Target, an HMA domain-containing protein from Acetobacteraceae: MRFKIPNMACGGCAKGVTATVREVDPNAVVQVDLEQREVAVETKAADADTLDRALRDAGWKSERLAA

Starting antibody Fv: VH: QVQLVQSGAEVKKPGASVKVSCKASGYTSTYATVHWVRQAPGQGLEWMGYIYTSRGSTNYHQNFKDRVTMTRDTSISTAYMELSRLRSDDTAVYYCAREDFKYYPPELEIPWGQGTTVTVSS VL: DIVMSQSPSSLSASVGDRVTITCKSSQSLYSSTYNNNLLAWYQQKPGKSPKLLIYWASYRASGVPDRFSGSGSGTDFTLTISSLQPEDFATYYCQQDDDRSTFGQGTKLEIK

The site centred on the helix from Gly11 to Glu23, where small residues lay alongside the charged Lys15 and Glu23. It was flanked by the strand at Val30 to Val32 and a patch formed by Asn7, Ala58, Gly59 and Trp60. Antibody residues carry the prefix H: or L:, target residues carry none, and numbering is sequential along each chain.

All structures and outcomes were computed, and experiments might show otherwise. Each mutant was made from and compared with the current lead, and its substitutions were kept only if it did better.

## Mutant 1

H:Phe101→Leu + H:Tyr103→Ser replaced two rings, the first lying on Gly16 and Ala19, the second on Asn7, Gly59 and Trp60. Predicted binding was essentially unchanged. The leucine touched Gly12 and Gly16, while the serine kept only Asn7. Either both changes mattered little or their effects cancelled.

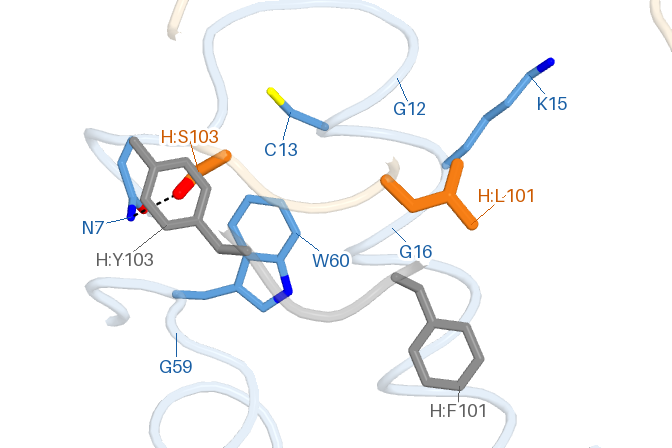
H:Phe101→Leu + H:Tyr103→Ser near Asn7, Gly16 and Trp60, with old side chains gray, new ones orange and target residues blue. Throughout, dashed lines are the polar contacts of just the one model drawn; only those that persist from model to model count as bonds in the text.

## Mutant 2

H:Glu99→Tyr + L:Trp56→Tyr altered a salt-bridge partner of Lys15 and an indole covering Gly11, Ala14 and Leu34. The pair was predicted to be deleterious. No reliable binding geometry emerged, and either the lost charge or the smaller ring could have been responsible.

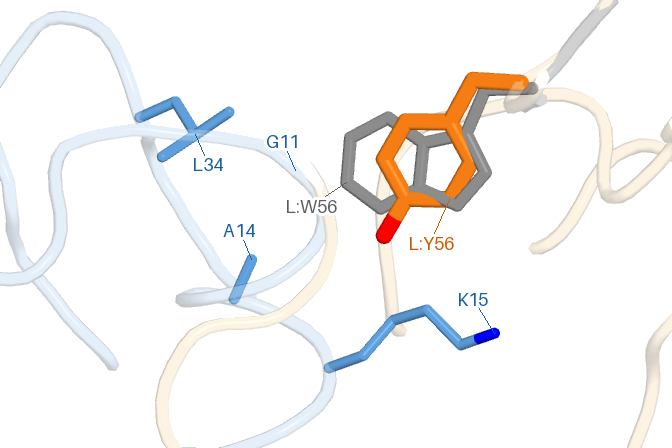
L:Trp56→Tyr, overlaid on the earlier pose beside Gly11, Ala14 and Leu34.

## Mutant 3

In H:Arg55→Tyr + H:Tyr103→Phe, the arginine had lain against Glu23 and hydrogen-bonded to its backbone, while the original tyrosine had touched Asn7, Gly59 and Trp60. Predicted binding was reduced. The complex was too uncertain to show whether the ring at H:55 or the missing hydroxyl at H:103 mattered more.

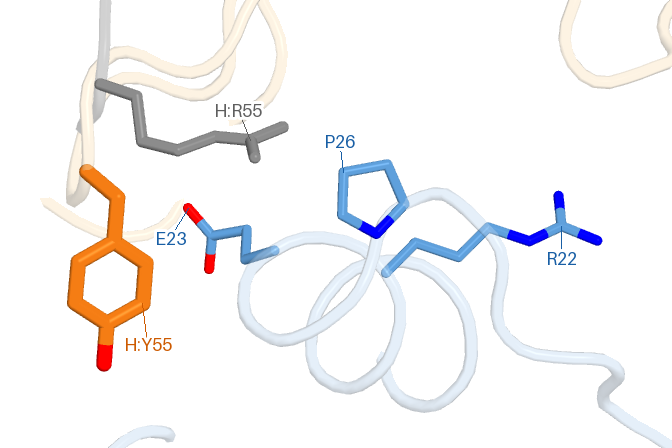
H:Arg55→Tyr near Arg22 and Glu23.

## Mutant 4

H:Arg55→Phe + H:Phe101→Gln changed the same Glu23 contact together with the ring over Gly16 and Ala19. The modelled interface deteriorated, and the antibody could not be placed with confidence. A polar amide may have suited that nonpolar surface poorly, although its effect was not isolated.

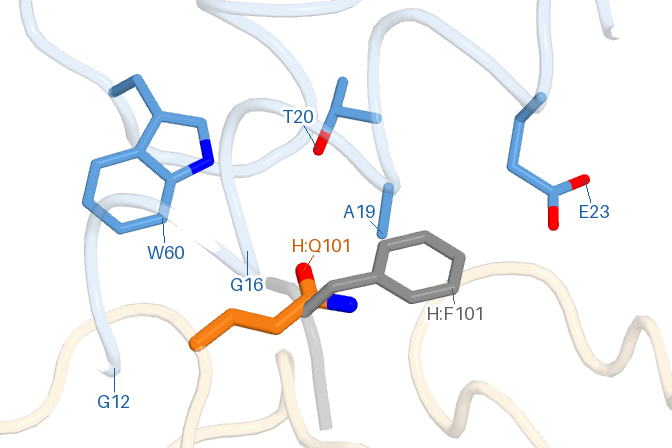
H:Phe101→Gln near Gly16, Ala19 and Trp60.

## Mutant 5

H:Ser54→Arg put a positive charge where serine had hydrogen-bonded to Glu23. Predicted binding was improved, and this mutant became the current lead. The arginine packed against Glu23 and formed a salt bridge with it, while H:Tyr52 gained a hydrogen bond to the same residue. Better pairing of this acidic side chain probably explained the gain.

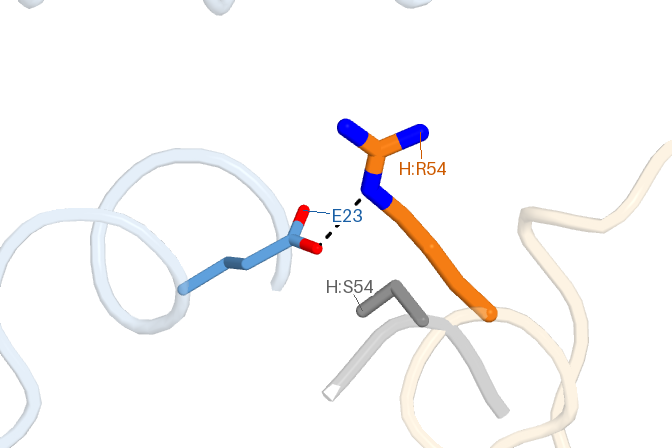
H:Ser54→Arg beside Glu23.

## Mutant 6

H:Phe101→Asn + L:Trp56→Thr exchanged the rings over Gly16 and Ala19 and over Gly11, Ala14 and Leu34 for small polar residues. The modelled interface deteriorated sharply, leaving no dependable pose. Glycine and alanine offer little side-chain surface, so the antibody probably had to supply the nonpolar bulk at one or both sites.

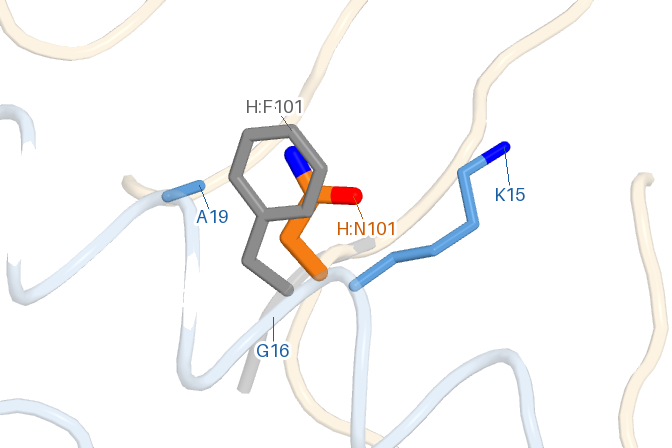
H:Phe101→Asn, overlaid on the earlier pose beside Gly16 and Ala19.

## Mutant 7

H:Tyr52→His + L:Trp56→Thr replaced a ring that touched and hydrogen-bonded to Glu23, along with the indole on Gly11, Ala14 and Leu34. The combination was predicted to be strongly deleterious, and its contacts could not be assigned. Two large losses now shared L:Trp56→Thr, which implicated it without separating it from its partners.

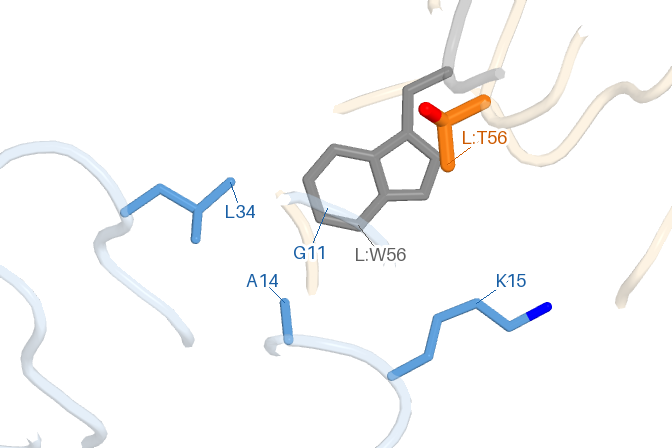
L:Trp56→Thr near Gly11, Ala14 and Leu34.

## Mutant 8

H:Arg55→Ile + H:Pro106→Gly removed an arginine that by now met Glu23 through packing, a backbone hydrogen bond and a salt bridge, and a proline that grazed Ala9 and Cys10. The modelled interface improved, and both substitutions entered the current lead.

The isoleucine kept only the packing against Glu23, and the glycine just reached Cys10, so the contacts did not explain the gain. H:Arg54 may have made a second positive charge dispensable, or glycine may have relaxed the loop.

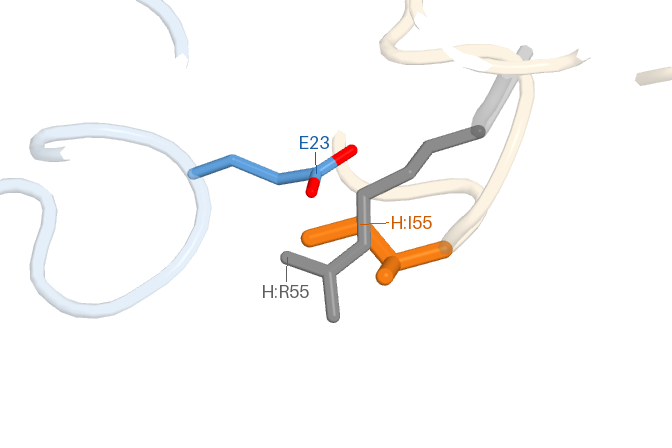
H:Arg55→Ile beside Glu23.

## Mutant 9

H:Arg54→Asn + H:Phe101→Asp changed the salt-bridge partner of Glu23 and the ring on Gly16 and Ala19. Predicted binding was greatly reduced, with no trustworthy pose. Asparagine cannot form an ion pair, and a carboxylate is costly to bury against nonpolar surface, so both may have contributed.

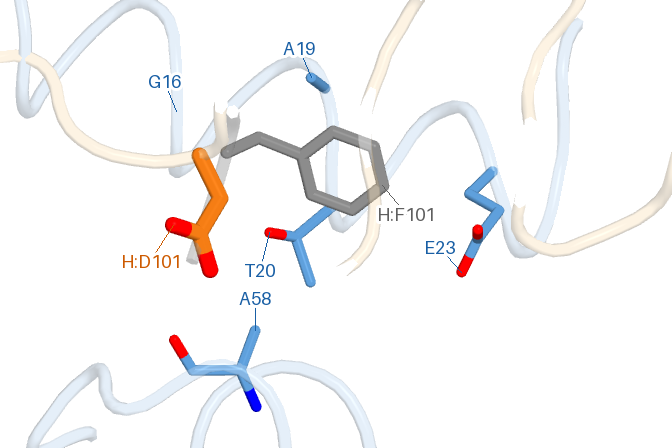
H:Phe101→Asp, overlaid on the earlier pose near Gly16, Ala19 and Ala58.

## Mutant 10

H:Phe101→Asp + L:Asp97→Tyr again replaced the ring on Gly16 and Ala19, this time with an acid that had paired with Lys15. The modelled interface deteriorated markedly, and the antibody's placement was uncertain. The result fitted an intolerance of negative charge at H:101, although losing the salt bridge could also have accounted for it.

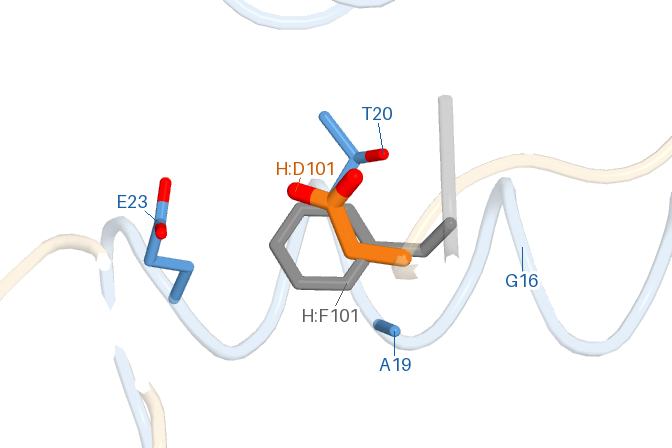
H:Phe101→Asp, overlaid on the earlier pose near Gly16, Ala19 and Glu23.

## Mutant 11

H:Arg54→Ser restored the starting residue in place of the arginine paired with Glu23. The reversion was predicted to be deleterious. Serine recovered its hydrogen bond to Glu23, and H:Leu108 settled against Gly12, but these apparently did not make up for the arginine's charge and packing.

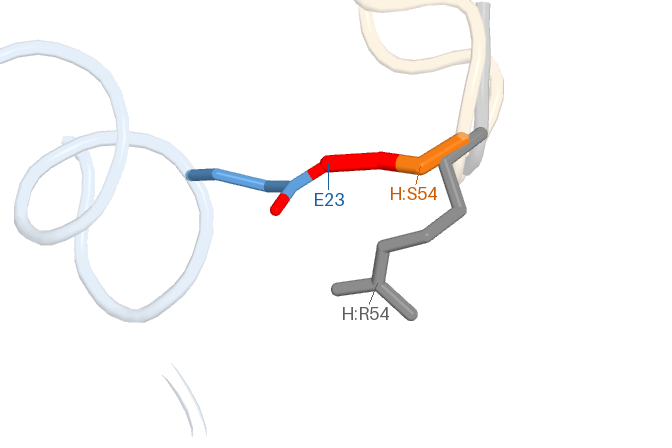
H:Arg54→Ser beside Glu23.

## Mutant 12

H:Tyr31→Val + H:Lys102→Ser shortened two side chains resting on Ala58. The pair was predicted to be neutral and was not kept. Valine still reached Ala58 and serine brushed Trp60, while H:Arg54 gained contact with Ala58 and H:Phe101 lost Ala19. Neither original side chain appeared essential.

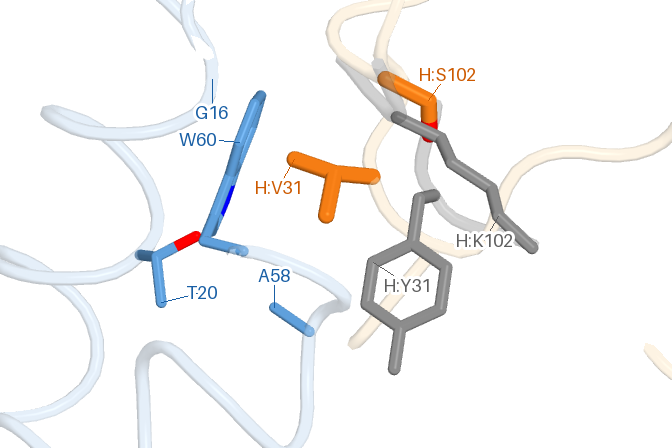
H:Tyr31→Val + H:Lys102→Ser near Ala58 and Trp60, with the old binder overlaid on the new pose.

## Mutant 13

H:Phe101→Leu, now alone, replaced the ring on Gly16 and Ala19 with a branched aliphatic group. It was predicted to be beneficial and joined the current lead. Leucine lay against Lys15 and Gly16, perhaps fitting the helix better while keeping the nonpolar character that glutamine, asparagine and aspartate lacked.

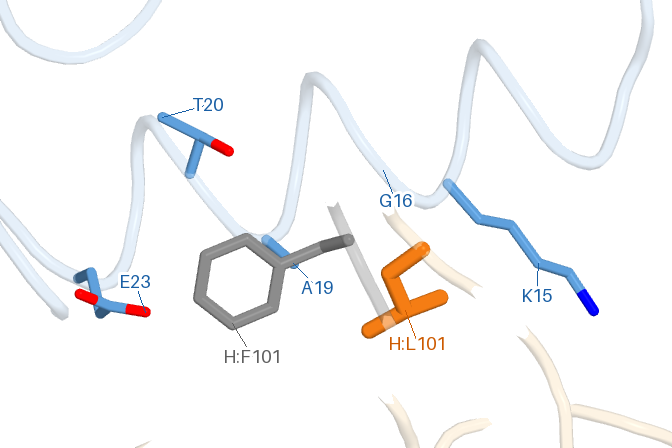
H:Phe101→Leu near Lys15, Gly16 and Ala19.

## Mutant 14

H:Tyr103→Ser removed a ring then touching Asn7 and Trp60. Predicted binding was reduced. Serine kept both contacts and added a hydrogen bond to the Asn7 backbone, but L:Thr33 lost its hydrogen bond to Arg22. That distant loss, or the smaller side chain, may have been the cost. A similar penalty could have masked the leucine's benefit in mutant 1.

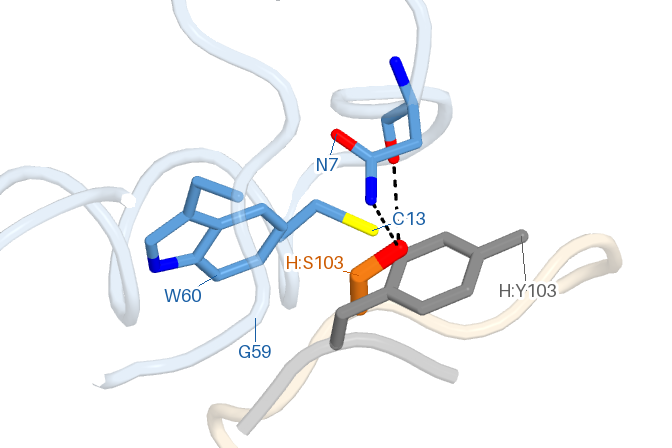
H:Tyr103→Ser near Asn7 and Trp60.

## Mutant 15

H:Lys102→Phe introduced a ring where lysine now only skimmed Ala58 and Trp60. The modelled interface deteriorated. Phenylalanine packed against Gly59 and Trp60, but H:Tyr103 lost Trp60 and L:Thr33 lost its hydrogen bond to Arg22. The neighbouring rings may have competed for the same surface.

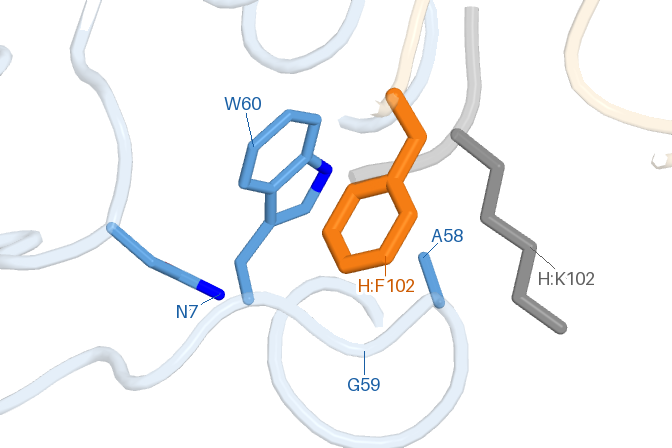
H:Lys102→Phe near Ala58, Gly59 and Trp60.

## Mutant 16

H:Lys102→Phe + H:Leu108→Tyr changed two residues with marginal contacts, the lysine at Ala58 and Trp60 and the leucine at Gly12. Predicted binding was improved, making this the current lead.

H:Phe102 again met Gly59 and Trp60, and H:Tyr108 covered Cys10 and Gly12. H:Tyr103 left Asn7 and Trp60 for Cys10, Gly12 and Cys13. H:Leu101 gained Trp60, H:Tyr52 gained Ala19, and H:Arg54 replaced H:Tyr31 on Ala58. Since phenylalanine alone had been unfavourable, H:Tyr108 made the difference, possibly by supporting a repacked loop. Whether it would have helped alone was not tested.

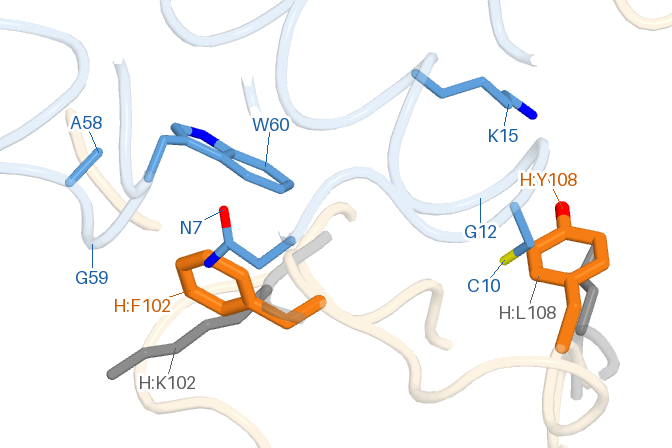
H:Lys102→Phe + H:Leu108→Tyr near Cys10, Gly12, Gly59 and Trp60, with the old binder overlaid on the new pose.

## The final design and the preferences of the site

Mutant 16 was the best design, with predicted binding greatly improved over the start. It carried H:Ser54→Arg + H:Arg55→Ile + H:Phe101→Leu + H:Lys102→Phe + H:Pro106→Gly + H:Leu108→Tyr.

Final sequence: VH: QVQLVQSGAEVKKPGASVKVSCKASGYTSTYATVHWVRQAPGQGLEWMGYIYTRIGSTNYHQNFKDRVTMTRDTSISTAYMELSRLRSDDTAVYYCAREDLFYYPGEYEIPWGQGTTVTVSS VL: DIVMSQSPSSLSASVGDRVTITCKSSQSLYSSTYNNNLLAWYQQKPGKSPKLLIYWASYRASGVPDRFSGSGSGTDFTLTISSLQPEDFATYYCQQDDDRSTFGQGTKLEIK

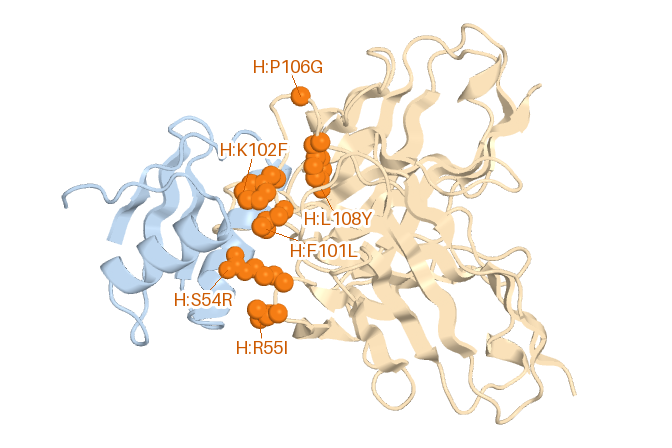
The final complex, with the target pale blue, the antibody pale orange and the side chains that differ from the start as orange spheres.

The predictions favoured a binder that matched both charges on the helix. Glu23 was best served by arginine at H:54, beside a hydrogen bond from H:Tyr52, while Lys15 paired with the acids H:Glu99 and L:Asp97. The small helix residues were covered by bulky, largely nonpolar groups: leucine at H:101, tryptophan at L:56 and tyrosines at H:103 and H:108. Isoleucine at H:55 and glycine at H:106 were favoured as a pair. L:Thr33 held the strand backbone and L:Tyr34 lay on the helix, though neither was varied.

As single changes, the predictions disfavoured serine at H:54 or H:103, and phenylalanine at H:102 without H:Tyr108. On the weaker evidence of double mutants, they also argued against polar or acidic residues at H:101, aromatic residues at H:55, shrinking L:Trp56, and removing either acid from Lys15.